# A nanobody against a Nitrospirota nucleotidyltransferase domain

An asparagine on a loop of the target sat at the meeting point of the starting nanobody's three CDRs, with hydrophobic side chains beside it and charged ones farther out. The target was a polymerase beta nucleotidyltransferase domain-containing protein from Nitrospirota. Every structure and every verdict on binding here came from computation, not measurement.

Target sequence: MITIKDDVIAKLKSFLLGYDNAIFAFLFGSYAEGSVTRDSDLDIAIFFNSRPDIYMRNELRGELEKMLGKTADLVALNDASPVIRMQVLRKGILLVNKYPMVYNEFFVNTIKEYYDLKQNRKQIEENIFKGRIYA

Starting nanobody (VHH): QVQLVEYGGGSVQAGGYLRLSCVASGSDFLFATMGWYRQAPGKERELVASIGLLGRTKYADSVKGRFTISRDNAKNTVYLQMNSLKPEDTAVYYCAAKGFYSDSPSYWGQGTQVTVSS

Co-folded model of the target and the binder:
């Protein structure tokens, strides 16, 4: 028995395997976490070989929506914040990974950037509470 | 330290052919894009051809159908096969490479001269 989620994953995998600008990609958000409703958007995160401009992103999103019959949100991992990258890594479903060495480097860099962000934010919050920063 | 070294330049008659290669050393990682730029005397450097990690190519209009770019990821090497050469292809050809997070090349070779005589 193929569920709706399994059908979406199969279609996405097939499309992304043939897409010559996707190095690796995830399904994340409500579909990845199993909280899908009829109106749920598809959250798709892609690490691109070449960073897409807005025209390329809009064309790709449109192709995905036509193929899947659902609204899709597209995240370029090349440009995503460390917070978004970490969410995708923690809770996403890996759809394709065409170059594991590139993926592993992305993973390590994301951990480093996320840790740095959390330490900087913590220090700023501590300084505000202690009255060290004029705000 | 990353170094890009070009090979295969030289002089040929119009209608001839050359094959350029560029070897990247000092890197344990793959580049998102490798390519060739050229600069003729008194002109700006221009993209000739580029190739992504998954094989997607881009060519300048002036070389489409005559030049073919390819890469060997195991050797960290990019090639440019130049057929049907014209005098206007005369230039210094530079190898270039970029990572996945930038829009422009971060690494450049020193260049190799290509001269096409009438």
């Amino acid at each position: 028995m193929i569920t709706i989620k399994d059908d979406v994953i199969a279609k996405l995998k097939s499309f992304l395997l043939g897409y010559d600008n996707a190095i690796f990609a995830f399904l994340f958000g409500s579909y990845a976490e199993g909280s899908v409703t009829r109106d749920s958007d598809l959250d798709i995160a892609i690490f691109f070989n070449s960073r897409p401009d807005i025209y390329m992103r809009n064309e790709l999103r449109g192709e995905l929506e036509k193929m899947l019959g659902k609204t899709a949100d597209l995240v370029a991992l090349n440009d995503a914040s460390p917070v978004i990258r970490m969410q995708v890594l923690r809770k996403g479903i890996l759809l394709v990974n065409k170059y594991p060495m590139v993926y592993n480097e992305f993973f390590v860099n994301t951990i480093k950037e996320y840790y740095d962000l959390k330490q900087n934010r913590k220090q700023i919050e501590e300084n505000i509470f202690k009255g060290r920063i004029y705000a | 330290q990353v170094q890009l070294v070009e090979y295969g330049g030289g002089s040929v008659q119009a209608g001839g052919y050359l094959r350029l290669s560029c070897v990247a050393s000092g890197s344990d990682f793959l580049f998102a894009t490798m390519g060739w730029y050229r600069q003729a005397p008194g002109k700006e450097r221009e993209l000739v051809a580029s190739i992504g990690l998954l094989g997607r190519t881009k060519y300048a209009d002036s070389v489409k159908g005559r030049f073919t770019i390819s890469r060997d990821n195991a050797k960290n090497t990019v090639y440019l096969q130049m057929n049907s050469l014209k005098p206007e292809d005369t230039a210094v050809y530079y190898c270039a490479a970029k990572g996945f997070y930038s829009d422009s090349p971060s690494y450049w070779g020193q260049g190799t001269q290509v001269t096409v005589s009438s």

Numbering runs sequentially along each chain and follows no antibody scheme. The asparagine was the target's N49, which formed hydrogen bonds with the backbone at binder A32 and L53. Binder L30, L53, L54 and F100 lay over a surface that included target I23, F47, Y99, M101 and V102. Binder R56 and D103 formed salt bridges with target D20 and R51, respectively. Each trial was made on the current lead and compared with it.

## The target's Y99, D20 and R51

Trial 1 made L30->Y in CDR1, and the binder showed a gain in predicted affinity. Like the leucine, the tyrosine rested against target Y99 and M101, while binder L54 picked up a contact with target A22. A broad ring may cover these aromatic and sulfur-containing side chains better than leucine does. Y30 was carried forward.

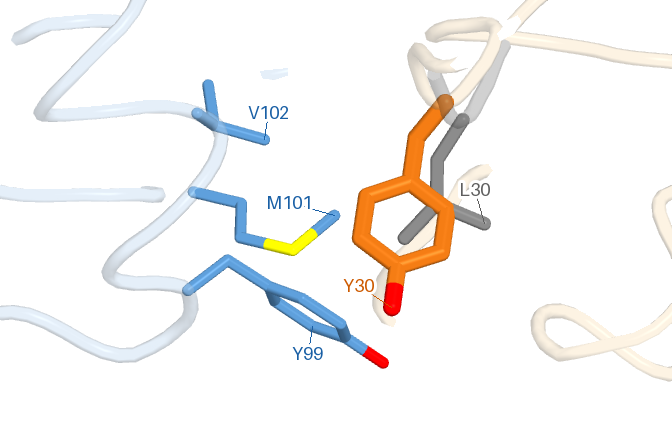
L30->Y beside target Y99, M101 and V102, with the old side chain gray, the new one orange and target residues blue, as in all the close-ups. In every panel, a dashed line is a polar contact in that particular model; the description keeps to bonds found in a majority of the models.

Trial 2 combined G52->L and L53->W in CDR2, and the pair severely compromised predicted affinity. Binder G52 had only grazed target N49, whereas L53 had lain against target I23 and Y99 and bonded to N49 through its backbone. The variant could not be placed reliably on the target. Both mutations added bulk, so crowding is plausible, but neither can be blamed individually.

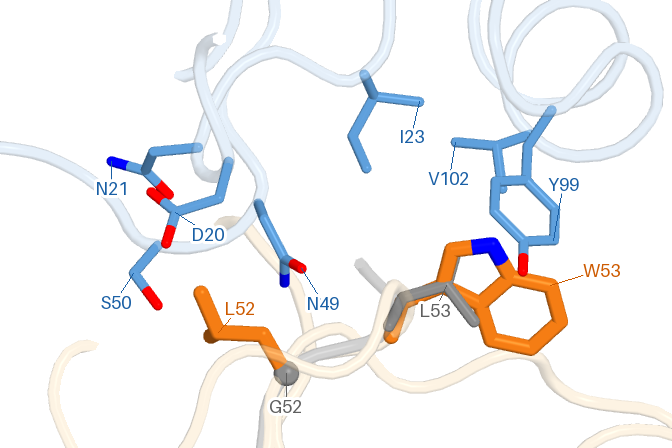
L53->W and G52->L laid onto the earlier design's pose, near target I23, N49 and Y99.

Trial 3 tested D103->S in CDR3, and its computed effect on binding was unfavorable. The aspartate had formed a salt bridge with target R51, but the serine kept no consistent contact. Being shorter and uncharged, it presumably could not hold the arginine, and D103 stayed.

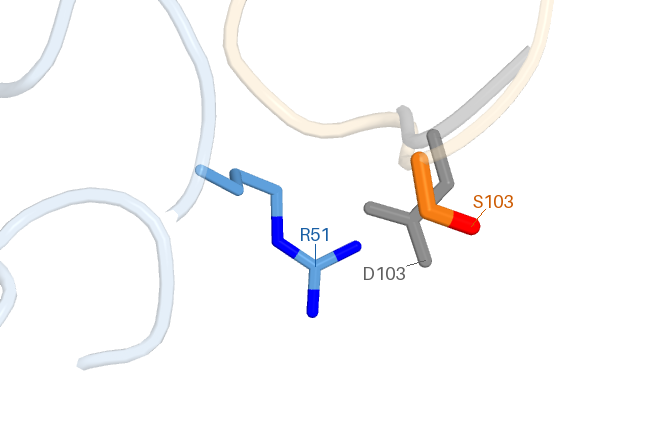
D103->S next to target R51.

Trial 4 introduced L54->E in CDR2, which pushed predicted binding sharply downward. In the current lead, the leucine touched target D20 through I23, K98 and Y99, with a backbone hydrogen bond to N49. With glutamate, the complex had no dependable model. A carboxylate here would probably be partly buried and repelled by target D20, costs that nearby K98 might not offset.

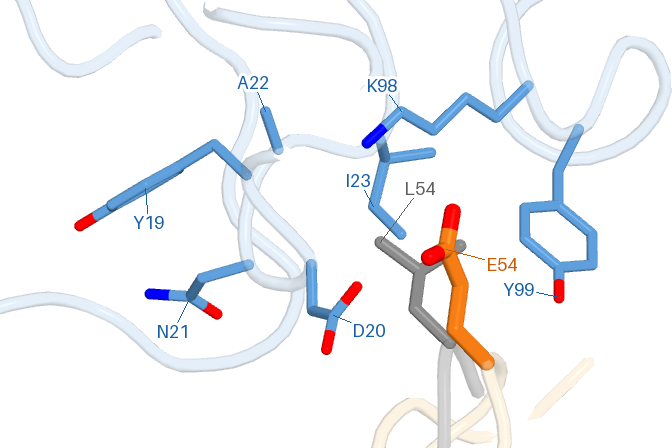
L54->E among target D20, I23, K98 and Y99.

## Around the target's F47 and N49

Trial 5 made F100->T in CDR3, and modelled binding weakened greatly. The phenylalanine had nestled among target I23, F47, N49 and V102, while its backbone bonded to N78. The threonine variant found no convincing placement. A small, partly polar side chain would likely leave much of this hydrophobic patch uncovered.

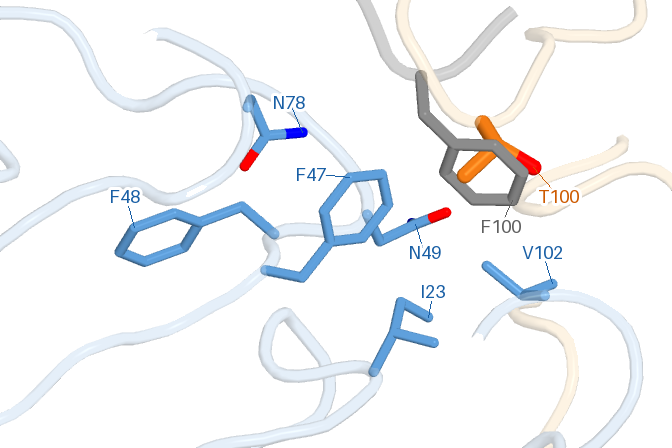
F100->T facing target I23, F47, N49 and V102.

In trial 6, the binder carrying A32->D in CDR1 showed a large loss of predicted affinity. The alanine's backbone had been hydrogen-bonded to target N49, and with aspartate the binding geometry became uncertain. A backbone bond brings the chains close, which may leave little room for a larger, charged group and the water it needs.

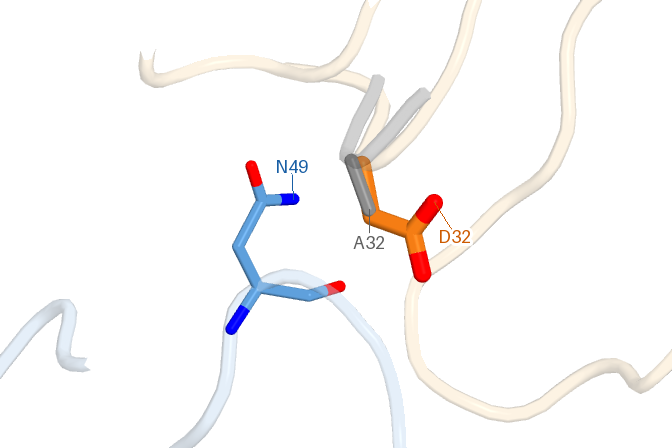
A32->D beside target N49.

Trial 7 tried F100->L, which also badly compromised predicted affinity. No trustworthy complex emerged to replace the phenylalanine's fit against target I23, F47, N49 and V102. Since leucine is hydrophobic too, the patch seemed to need the size or flat shape of the ring as well.

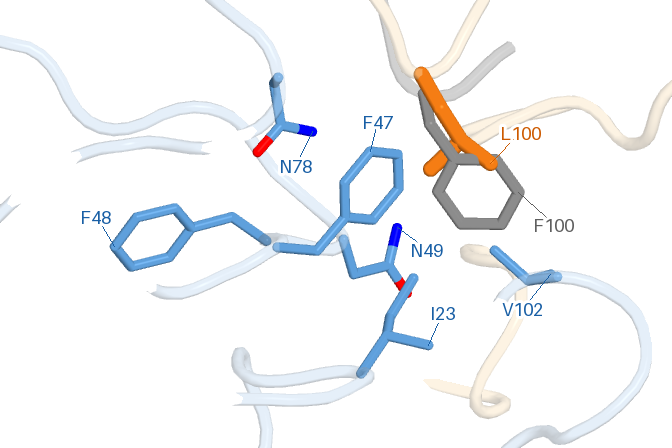
F100->L against target I23, F47, N49 and V102.

Trial 8 tested A32->P, and its computed effect was strongly unfavorable. The alanine's backbone bond to target N49 gave way to an unresolved binding mode. Proline has no amide hydrogen to donate and restricts the backbone, and either property could have disrupted this close approach.

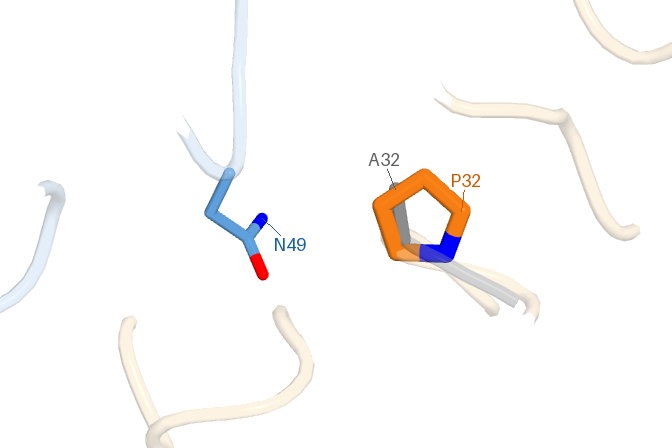
A32->P next to target N49.

Trial 9 paired A32->R with T33->I, pushing predicted binding far downward. Binder A32 had bonded to target N49, and T33 had only brushed N49 and S50. The variant could not be positioned with confidence. A long arginine would fit poorly in a tight space, although the isoleucine may also have contributed.

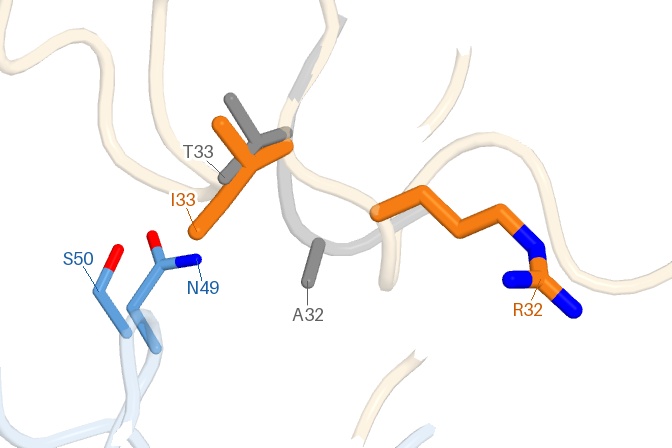
A32->R and T33->I laid onto the earlier design's pose, by target N49 and S50.

Trial 10 made A32->S, and modelled binding weakened, though less than with the earlier replacements. Serine kept the backbone bond to target N49, pressed against that residue and added a hydrogen bond to its backbone. These extra contacts did not explain the decline. Perhaps burying the hydroxyl cost more than its bond returned. The current lead still carried only L30->Y.

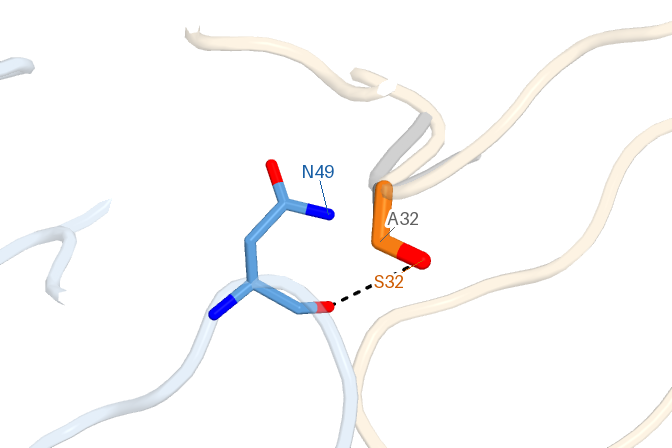
A32->S alongside target N49.

## The target's E105 helix and neighboring loops

In trial 11, the binder carrying F29->S in CDR1 showed a gain in predicted affinity. The phenylalanine had scarcely reached target E105, whereas the serine formed a hydrogen bond with it. A hydroxyl is a natural partner for a carboxylate, which probably accounts for the gain. S29 joined Y30 in the current lead.

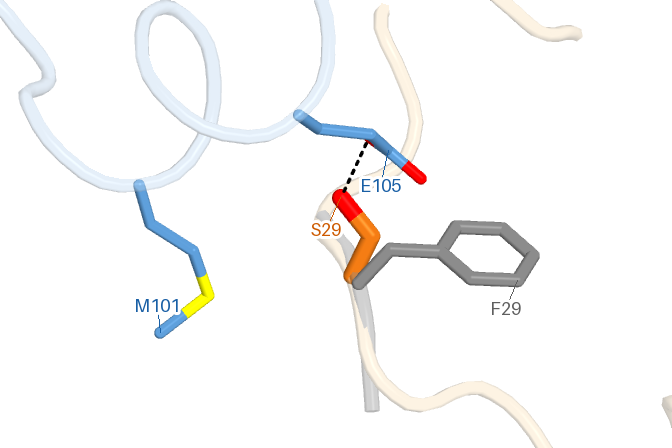
F29->S near target M101 and E105.

Trial 12 tested R56->K in CDR2, which left predicted affinity about the same. Lysine still leaned on target D20 but no longer made the arginine's salt bridge. That bridge may have been worth little, or the retained positive charge may have sufficed. R56 was kept.

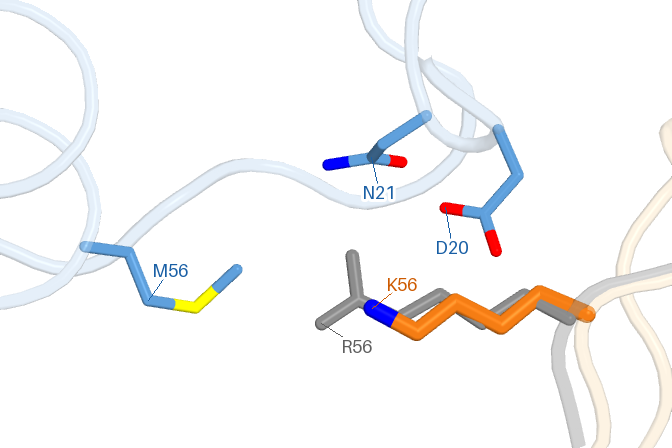
R56->K with target D20, N21 and M56.

Trial 13 made Y30->F, and its computed effect was unfavorable. The ring still met target Y99 and M101, but binder L54 lost the contact with target A22 that had arrived with Y30. The tyrosine hydroxyl thus appeared to matter, although no hydrogen bond was identified for it. It may have subtly affected how the binder sat, and Y30 remained.

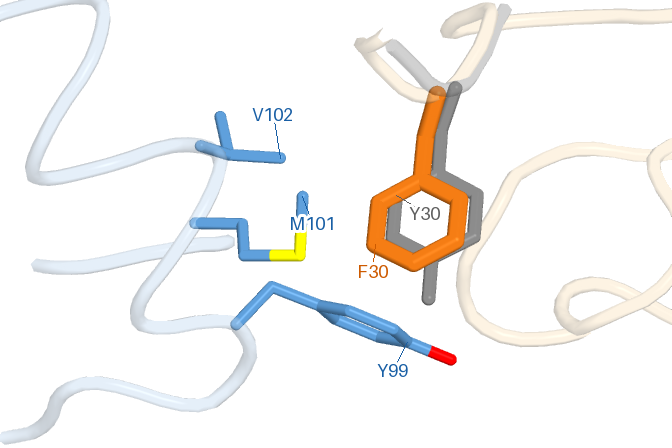
Y30->F beside target Y99, M101 and V102.

Trial 14 introduced A32->Q, which drove predicted binding steeply downward. Where alanine had bonded to target N49 through its backbone, glutamine yielded no credible arrangement. As glutamine is neutral, charge alone could not explain this position's behavior, and limited space was the likelier common factor.

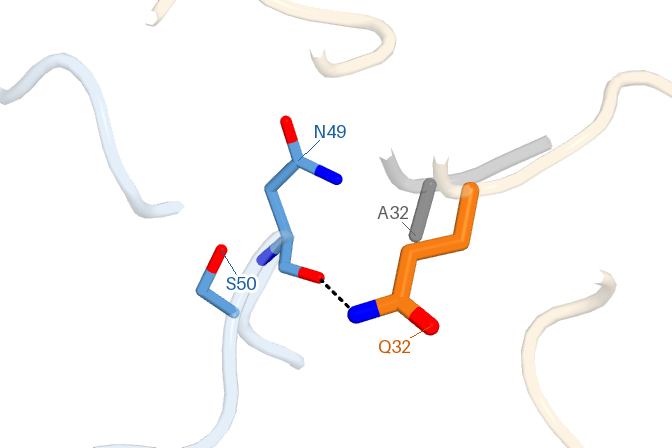
A32->Q near target N49 and S50.

## CDR2 and the adjoining contacts

Trial 15 combined S29->Y with L54->V, and modelled binding weakened greatly. Tyrosine lay against target E105 without the serine's hydrogen bond. Valine kept target D20, Y99 and the backbone bond to N49, but lost N21, A22, I23 and K98. Binder R56 also let go of target D20, and framework N73 lost its hydrogen bond to target Y99. Both sides of the interface changed, so the loss could not be assigned to one mutation.

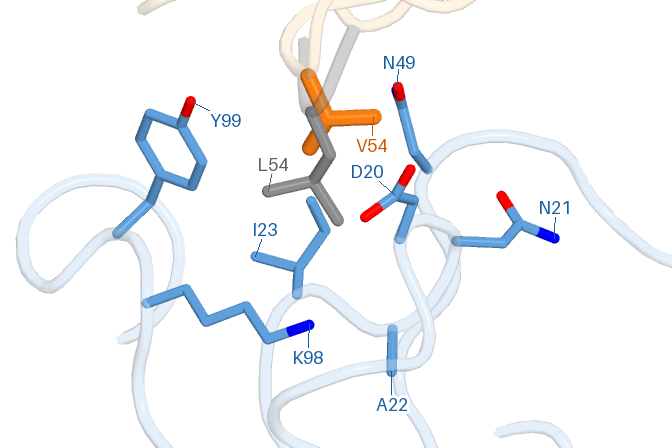
L54->V among target D20, I23, N49 and Y99.

In trial 16, the binder carrying Y30->R and L53->D showed a large loss of predicted affinity. Binder Y30 had covered target Y99 and M101, and L53 had met I23 and Y99 while bonding to N49. The variant had no reliable docked form. Both mutations put charge against a largely hydrophobic surface, and either could have been responsible.

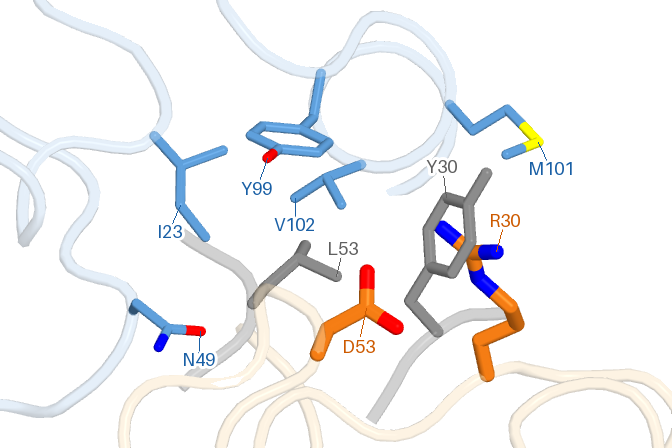
L53->D and Y30->R by target I23, N49, Y99 and M101.

Trial 17 paired G52->S with L54->P, and together they boosted predicted affinity. Serine, like glycine, only skimmed target N49. Proline rested on target D20 and N49, giving up the leucine's wider reach and its backbone bond. Also gone were binder L53's backbone bond to target N49, R56's close packing with D20, and N73's bond to Y99. The contacts therefore did not explain the gain. Proline may have stiffened CDR2 in a suitable shape, but neither mutation was tested alone. Both were carried forward.

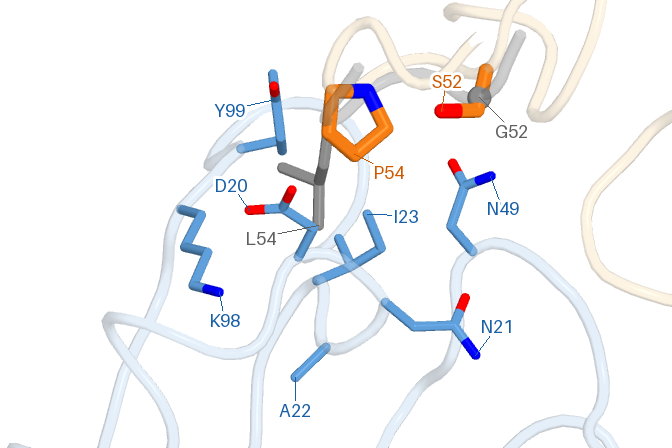
L54->P and G52->S near target D20, I23, N49 and Y99.

Trial 18 combined S52->T with F100->V, and the computed effect was strongly unfavorable. Binder S52 had been at the fringe of target N49, while F100 had filled the patch at I23, F47 and V102 and bonded to N78. No well-defined complex was obtained. Removing the ring was the likelier cause, given the earlier threonine and leucine results at position 100, but a cost from T52 could not be excluded.

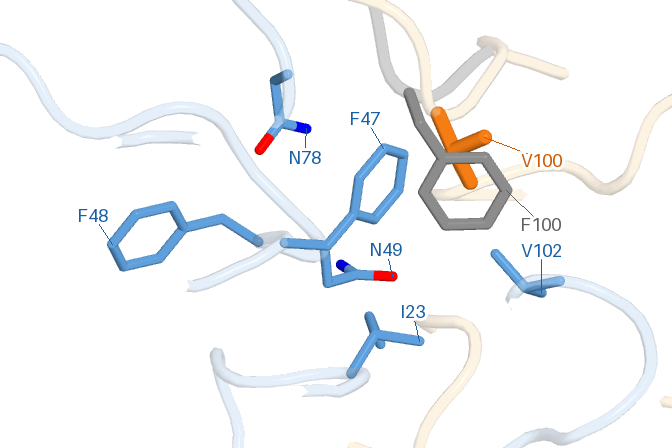
F100->V facing target I23, F47, N49 and V102.

## The whole interface

The best design overall came from trial 17 and carried F29->S, L30->Y, G52->S and L54->P. Its interface was modelled confidently, and its predicted binding was far better than that of the start.

Final nanobody: QVQLVEYGGGSVQAGGYLRLSCVASGSDSYFATMGWYRQAPGKERELVASISLPGRTKYADSVKGRFTISRDNAKNTVYLQMNSLKPEDTAVYYCAAKGFYSDSPSYWGQGTQVTVSS

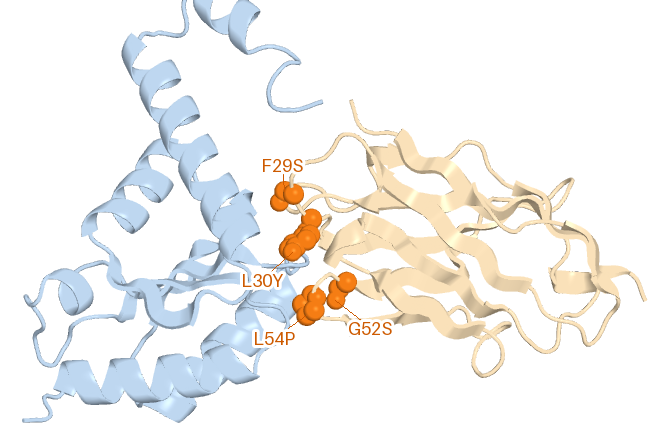
The final complex, with the target pale blue, the binder pale orange and the side chains that differ from the start shown as orange spheres.

The predictions favored a core with binder F100 against target I23, F47 and V102, and alanine at binder 32, its backbone bonded to target N49. Beside them, they favored tyrosine at binder 30 over target Y99 and M101. At the edges, they preferred serine at binder 29 for target E105 and aspartate at binder 103 for target R51. Arginine and lysine served about equally at binder 56, opposite target D20.

In CDR2, the favored arrangement was S52 and P54 together, with L53 retained against target Y99. L53 was changed only in pairs, and binder Y101, which met target F47, N78 and R51, was never varied, so their individual needs remain open. The predictions argued against smaller, nonaromatic side chains at binder 100, anything larger than alanine at 32, and glutamate at 54. Paired mutations also cautioned against added bulk at 52 and 53, and against charge on the hydrophobic surface around target Y99.